# Side-chain swaps in a minibinder modelled against the phosphocarrier protein HPr

The starting design was a 90-residue minibinder that rested its third and fourth helices against a mostly helical surface of HPr, a phosphocarrier protein from Planctomycetota. All structures and effects on binding described here were computed, not measured, and may be mistaken.

Target sequence: MTNDSSLSTVVVVRNPQGLHARPADMLVRLANQFDSTIKIGKGSEHVDCKSILSLLTLGAAAGTELSISAFGSDADAAIQAIVELFEAGFHEMNDEE

Starting design: SRRKKRKLFRMFEIGRKEKSNEKTEDIIMELLKGLNEDPDPIIRSTARLMMKELRELKRARKAGAISPRKVRKTLNLFLMVIRKMLNEIV

Co-folded model of the target and the binder:
Amino acid sequence: MTNDSSLSTVVVVRNPQGLHARPADMLVRLANQFDSTIKIGKGSEHVDCKSILSLLTLGAAAGTELSISAFGSDADAAIQAIVELFEAGFHEMNDEE
Amino acid sequence: SRRKKRKLFRMFEIGRKEKSNEKTEDIIMELLKGLNEDPDPIIRSTARLMMKELRELKRARKAGAISPRKVRKTLNLFLMVIRKMLNEIV
């Protein structure tokens, strides 16, 4: 069937400080491990997940729902890895553990 | 340090008021170089990623691949993000 497709999902910013410098850096570095095109956005605004400037401009606060989409041969792996990072709260959930 | 943070904020204010795209690029690069000396390795890493994107913007401007209006808009985004980063350093 279709193996190289556009995949999308919704993630939530769980870490209390939101998508500031440290999580944005982590996300960009993770996204760059994949060949797929990866977009992230809130509402109708979607930006390149591989651009640190774009992620920091997006500036999503804790509790924000973001859509993530990937297109390419490794899109499924990219989405899975990024979802795991968001679910881990960018490893900034110490006070909630 | 407090003295270094004050010097970077003064440079940021100069950059915010600068109207020349080329001069604004130079000021932003100097701000990012200052952030790349921060004791926090995440601040340094983020600064280096932004330096890479600034060099790409400069290359596009010199090649005529991006309008001066779009360059200015992007430089203003750099400055907005740098302001946030300056508030995060000790």

Along binder helix 3, Ile42 lay against target Arg22, and Ser45 hydrogen-bonded to target Asp25 and Arg29. Binder Thr46 also bonded to Asp25 and touched target Ile52, while Leu49 covered target Val28 and Ile52. Binder Glu53 formed hydrogen bonds with target Ser51 and the backbone of Ile52. From helix 4, Leu77, Phe78 and Val81 gathered around target Leu53, with Val81 also reaching target Leu56 and Met80 meeting target Thr57.

Each mutant was made from, and compared with, the best design up to that point, called the parent sequence.

## F78V

Replacing Phe78 in binder helix 4 with valine reduced predicted binding. Valine still touched target Leu53, as the ring had, but binder Leu77 and Val81 both lost their contact with that residue. The larger phenylalanine may have helped seat this whole stretch of helix against the target leucine.

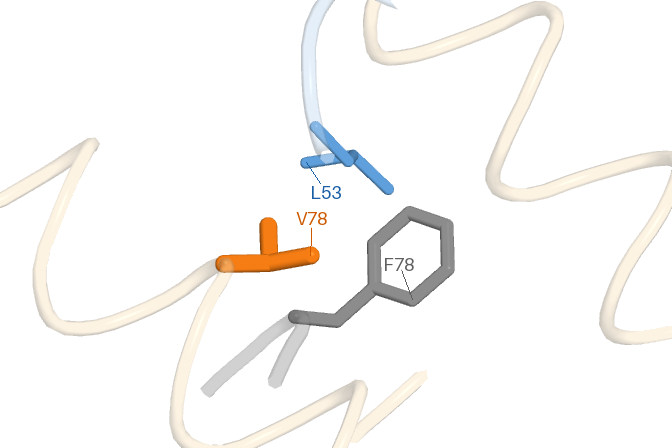
The F78V swap beside target Leu53, with the old side chain in gray, the new one in orange and the target in blue. Only one of the repeated predictions is pictured each time, with dashes for its possible hydrogen bonds; the discussion ignores those that don't recur across predictions.

## I42L

With leucine in place of binder Ile42, predicted binding was essentially unchanged, and the swap was not kept. Both isomers lay against target Arg22, suggesting that the position of the side-chain branch mattered little. Binder Thr46 lost its contact with target Ile52 at no evident net cost.

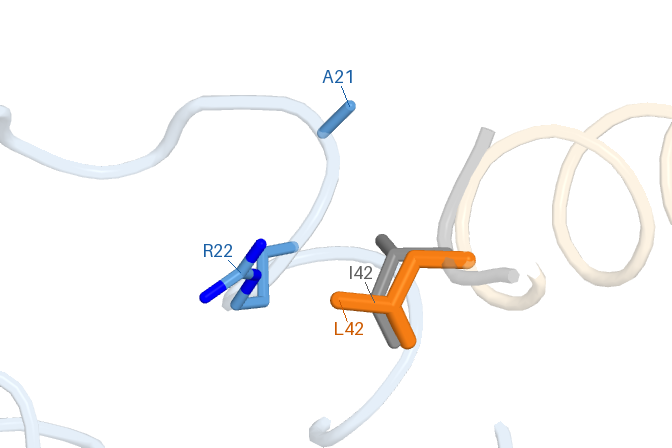
The I42L swap with target Ala21 and Arg22.

## V81Y

The mutant with tyrosine at binder position 81 was predicted to bind more weakly. Valine had spanned target Leu53 and Leu56. Tyrosine kept Leu56 and reached target Ala21, touching it and hydrogen-bonding to its backbone, but gave up Leu53. A compact nonpolar fit against both leucines appeared to be worth more than the added hydrogen bond.

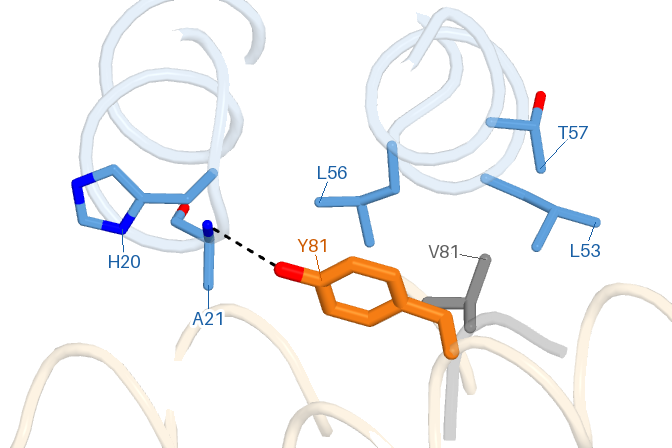
The V81Y swap among target His20, Ala21, Leu53, Leu56 and Thr57.

## L49W

Exchanging binder Leu49 for tryptophan had a neutral predicted effect. The indole preserved the contacts with target Val28 and Ile52, extended to Arg29 and donated a hydrogen bond to Asp25. There was evidently room for a large ring here, but the extra contacts brought no clear benefit, and the parent sequence retained leucine.

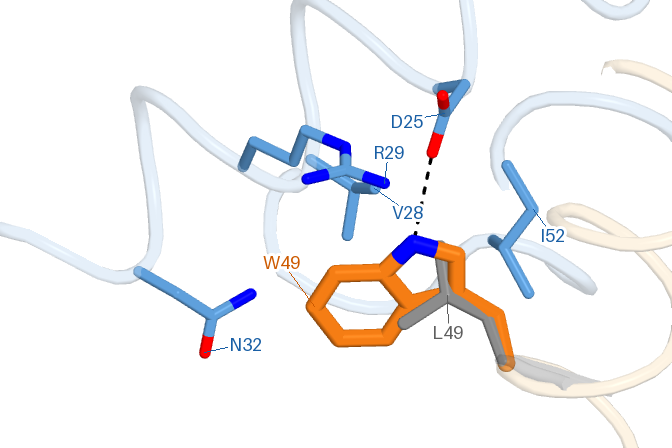
The L49W swap with target Asp25, Val28, Arg29 and Ile52.

## E53W

Tryptophan in place of binder Glu53 made the modelled interaction much weaker. Glutamate had rested against target Ser51 and hydrogen-bonded to both that serine and the backbone of target Ile52. The mutant could not be placed reliably on the target. A carboxylate is well suited to accepting bonds from hydroxyl and backbone amide groups, and a bulky indole probably could not take over that role.

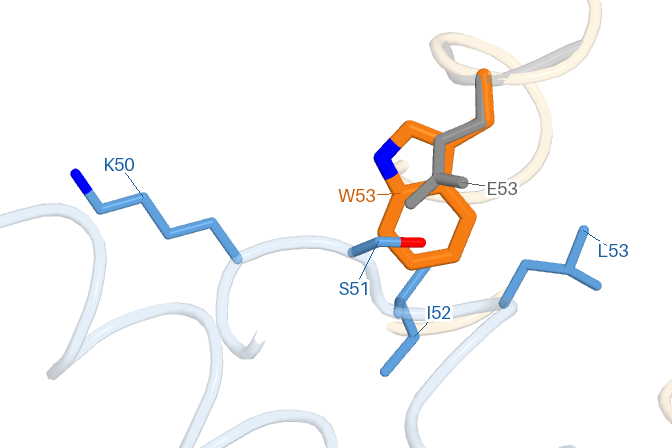
The E53W mutant laid onto the earlier design's pose, near target Ser51, Ile52 and Leu53.

## T46K

The predicted effect of changing binder Thr46 to lysine was negative. Threonine had bonded to target Asp25 through both side chain and backbone and had touched Ile52, whereas lysine only grazed target Ala21. The binder shifted, bringing its Met50 against target Leu53 and its Glu53 against target Ile52. Meanwhile, binder Ile42 left target Arg22, and Ser45 lost its bonds to target Asp25 and Arg29. The long side chain seemed not to fit where helix 3 approached the target closely.

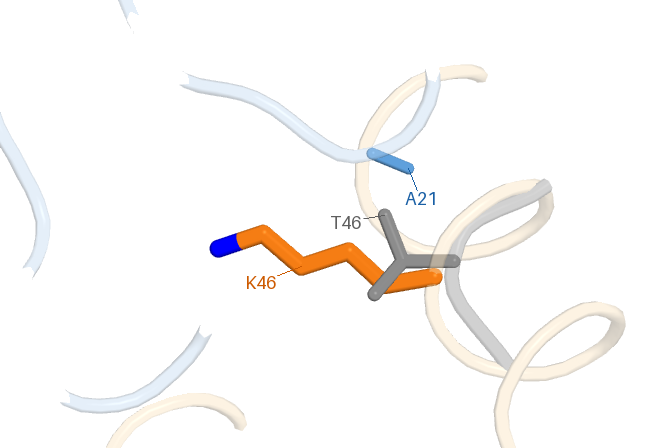
The T46K swap near target Ala21, with the old binder laid onto the new pose.

## S45K

Predicted binding was reduced when binder Ser45 became lysine. The serine hydroxyl, able both to donate and to accept hydrogen bonds, had engaged target Asp25 and Arg29 together. Lysine made neither bond and put a positive charge near the arginine, so the likely cost was repulsion with nothing to offset it.

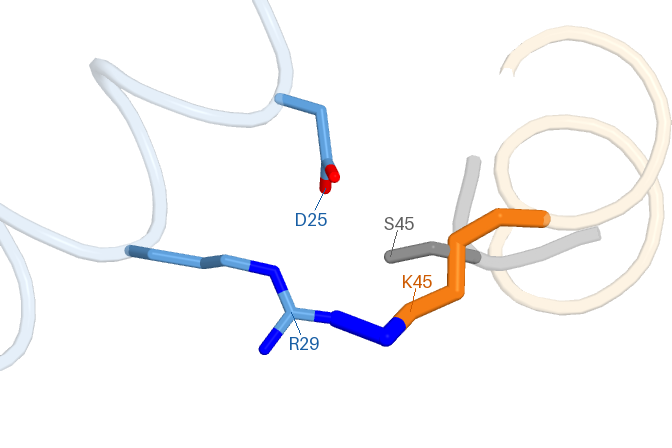
The S45K swap facing target Asp25 and Arg29.

## E53S

Serine at binder position 53 had a large negative predicted effect. No dependable arrangement of the complex emerged, leaving no new contacts to compare with those of glutamate. Serine is polar, but it is uncharged and was probably too short to reach target Ser51 and the Ile52 backbone. Together with E53W, this pointed to a need for glutamate's reach and carboxylate, since excess bulk could not explain both results.

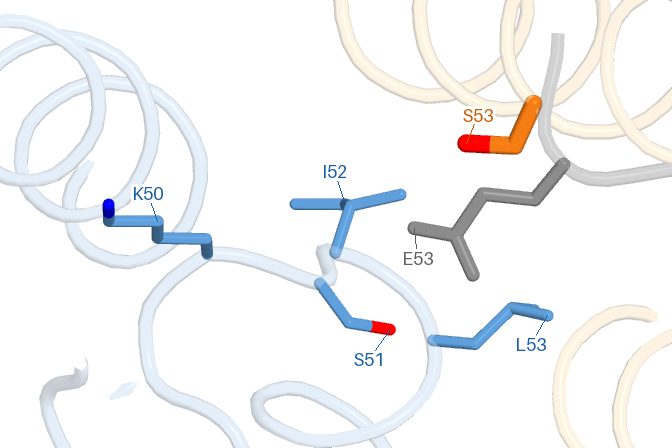
The E53S swap with target Lys50, Ser51, Ile52 and Leu53.

## T46Y

The modelled interaction got weaker with tyrosine in place of binder Thr46. The bonds to target Asp25 gave way to ring contacts with target His20, Ala21 and Leu56, and the binder moved. Its Leu49 now met target Ala21 and its Met50 met target Leu53, but its Lys52 came near the similarly charged target Arg29. As in T46K, binder Ile42 and Ser45 lost their partners. Both results suggested that a large residue at position 46 displaced this part of helix 3.

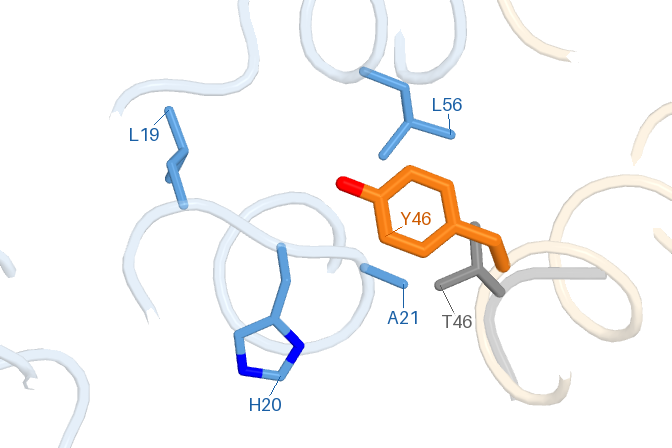
The T46Y swap near target His20, Ala21 and Leu56, with the old binder laid onto the new pose.

## M50L

Replacing binder Met50 with leucine improved predicted binding. Methionine had only brushed target Ile52 and Leu53, whereas leucine settled against both. On helix 4, binder Lys84 also gained a hydrogen bond to the backbone of target Leu56. The branched, less flexible leucine probably matched this hydrophobic patch more closely. The M50L mutant became the parent sequence.

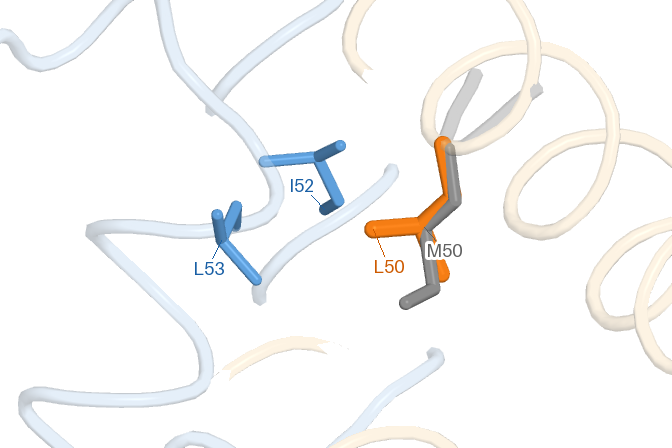
The M50L swap beside target Ile52 and Leu53.

## L50Y

With the new binder Leu50 changed to tyrosine, the design was predicted to bind far more weakly. Leucine had fitted against target Ile52 and Leu53, but the mutant's position on the target was uncertain. A long, rigid ring ending in a hydroxyl may have been both too large and too polar for that patch.

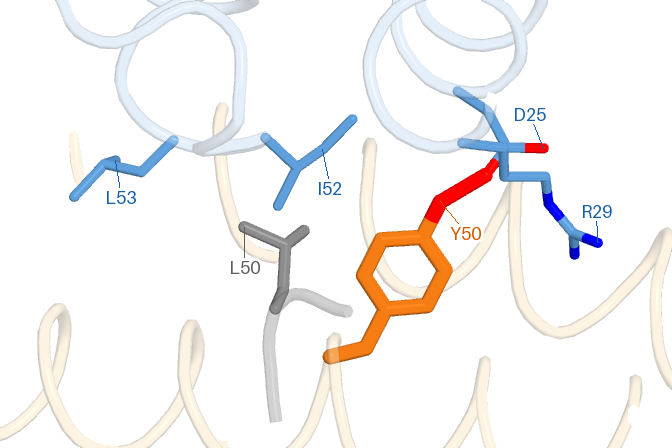
The L50Y swap with target Asp25, Arg29, Ile52 and Leu53.

## F78I

Isoleucine in place of binder Phe78 greatly reduced predicted binding. Contact with target Leu53 persisted, while binder Lys84 lost its bond to the target Leu56 backbone. These modest changes did not account for the size of the drop. Still, valine and isoleucine, both smaller and branched close to the backbone, had each fallen short of phenylalanine, which suggested that hydrophobicity alone was insufficient here.

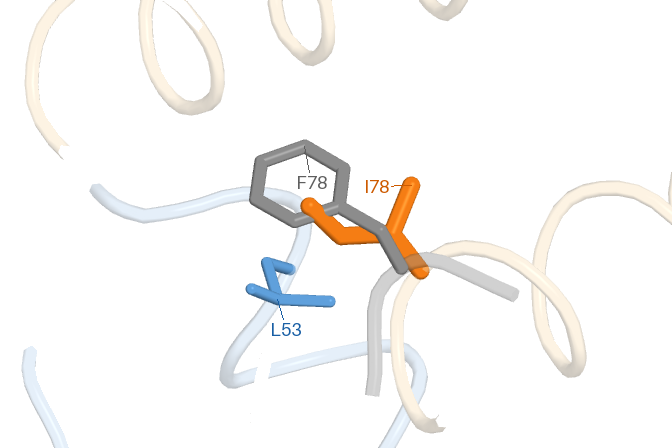
The F78I swap next to target Leu53.

## M85L

The mutant carrying leucine instead of Met85 in binder helix 4 was predicted to bind more tightly. Methionine had made only glancing contact with target Ala21, and leucine lightly touched both Ala21 and Leu56. So small a difference did not readily explain the gain, although a less flexible side chain may have suited the edge of the interface. The swap was kept, making M50L/M85L the parent sequence.

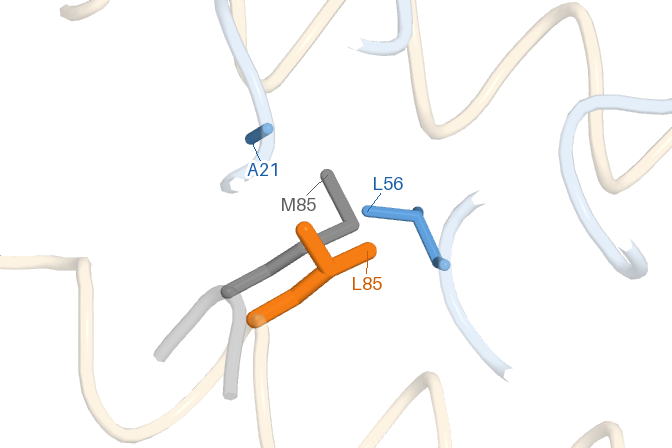
The M85L swap near target Ala21 and Leu56.

## K70E

Reversing the charge at binder position 70, from lysine to glutamate, left predicted binding about the same. Neither side chain made a persistent contact with the target, consistent with a helix 4 position outside the interface. The parent sequence kept Lys70.

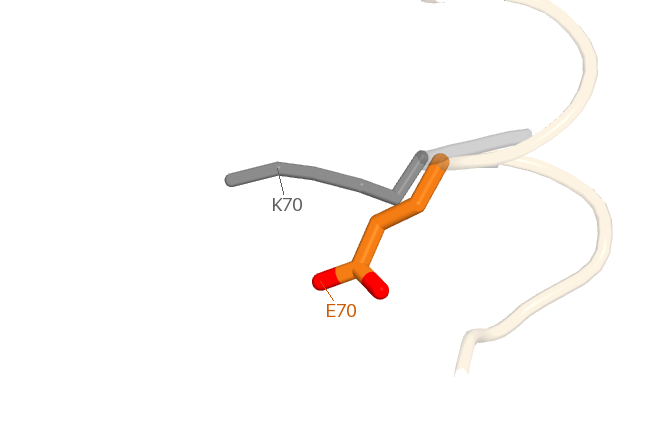
The K70E swap, with no target residue close enough to be drawn.

## T74F

The predicted effect of exchanging binder Thr74 for phenylalanine was neutral. Threonine had skimmed target Leu53, and the much larger ring did no more than that. Added hydrophobic bulk apparently offered little where it did not settle against the target, and the swap was not carried forward.

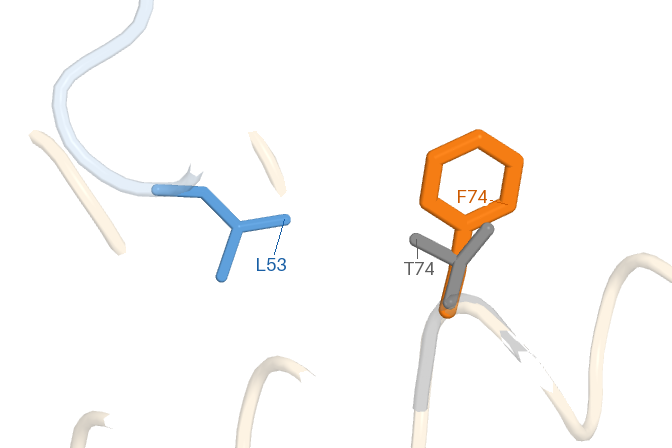
The T74F swap near target Leu53.

## L50F

Phenylalanine at binder position 50 weakened the modelled interaction. The ring kept leucine's contacts with target Ile52 and Leu53 and added Leu56, while binder Leu49 regained contact with target Val28. These contacts alone did not explain the loss, though the ring may have crowded a space better shaped for leucine. The penalty was milder than for tyrosine, in keeping with an extra cost for the hydroxyl.

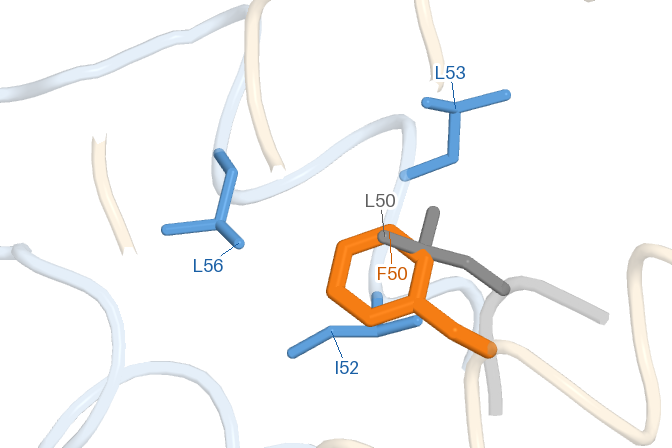
The L50F swap with target Ile52, Leu53 and Leu56.

## S45R

Predicted binding was roughly unchanged when arginine replaced binder Ser45. In place of serine's hydrogen bonds, arginine formed a salt bridge with target Asp25 while sitting close to the positive target Arg29. Binder Thr46 lost a hydrogen bond to Asp25 and its contact with target Ile52. The salt bridge, which lysine had not formed, plausibly balanced these costs. Serine stayed in the parent sequence.

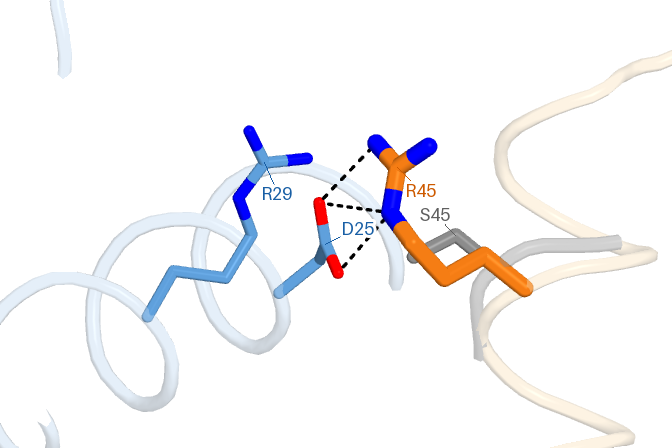
The S45R swap facing target Asp25 and Arg29.

## L50E

Changing binder Leu50 to glutamate had a strongly negative predicted effect. The mutant had no well-defined placement on the target. In leucine's place against target Ile52 and Leu53, a carboxylate would have had to shed water with only nonpolar side chains as partners, a likely reason for the loss.

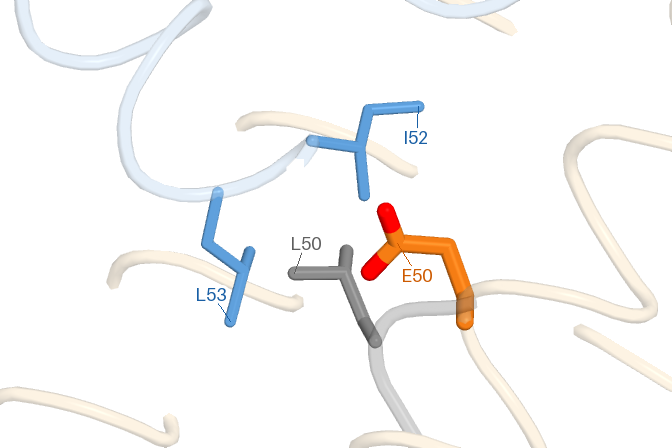
The L50E swap beside target Ile52 and Leu53.

## I42S

The modelled interaction got stronger with serine in place of binder Ile42. In the parent sequence, isoleucine had touched target Ala21 and Arg22, and serine kept only Arg22. Binder Leu49 gained contact with target Val28, while Thr46 lost a hydrogen bond to target Asp25. The contacts gave no clear explanation. Since leucine had been neutral here, a smaller or more polar residue may simply have sat more comfortably beside the charged arginine. The swap was kept.

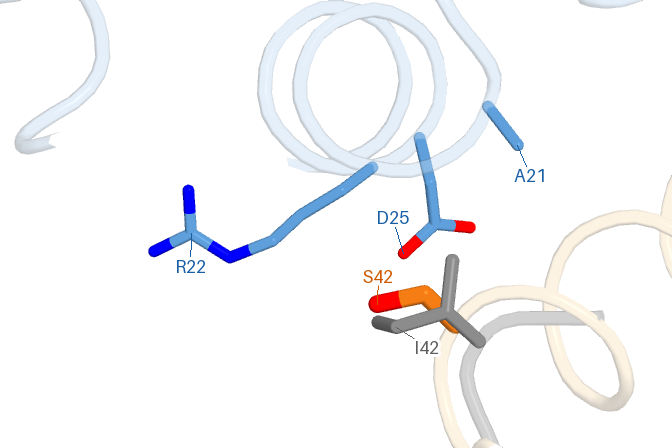
The I42S swap with target Ala21, Arg22 and Asp25.

## I42S/M50L/M85L

The best design overall combined I42S/M50L/M85L and was predicted to bind much more tightly than the starting design.

Final sequence: SRRKKRKLFRMFEIGRKEKSNEKTEDIIMELLKGLNEDPDPSIRSTARLLMKELRELKRARKAGAISPRKVRKTLNLFLMVIRKLLNEIV

Its interface was modelled with confidence. Binder Thr46, Leu49 and Leu50 surrounded target Ile52, while Leu50, Phe78 and Val81 met target Leu53. Binder Glu53 bonded to target Ser51 and to the backbone of both Ile52 and Leu53, and Ser45 still bridged target Asp25 and Arg29. On helix 4, Met80 lay against target Thr57, Lys84 bonded to the target Leu56 backbone, and Glu88 touched target His20 and Ala21, bonding to the latter's backbone. Binder Arg48 sat near target Arg29, a possible source of repulsion.

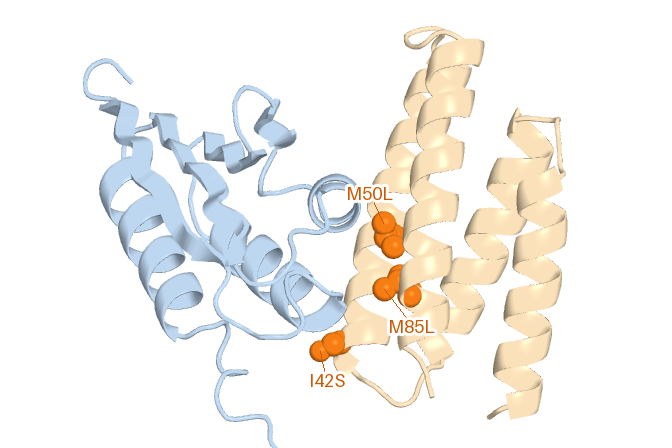
The whole final complex, with the target in pale blue, the binder in pale orange and the side chains that differ from the start as orange spheres.

## What the predictions favored against HPr

The predictions favored a close nonpolar fit around target Ile52, Leu53 and Leu56. Among the residues compared, this meant leucine at binder position 50, phenylalanine at 78, valine at 81 and leucine at the peripheral position 85, while position 49 accepted leucine or tryptophan. Beside this patch, they strongly favored binder Glu53 as a hydrogen-bond partner for target Ser51 and the adjoining backbone. Facing the charged target residues Arg22, Asp25 and Arg29, small hydroxyl-bearing side chains did well: serine at binder positions 42 and 45, and threonine at 46. Arginine was tolerated at 45, where it formed a salt bridge.

The predictions argued against aromatic or acidic residues at binder position 50, replacement of Glu53, large residues at 46, lysine at 45, tyrosine at 81, and valine or isoleucine at 78. Larger side chains sometimes reached more of the target, but none improved predicted binding.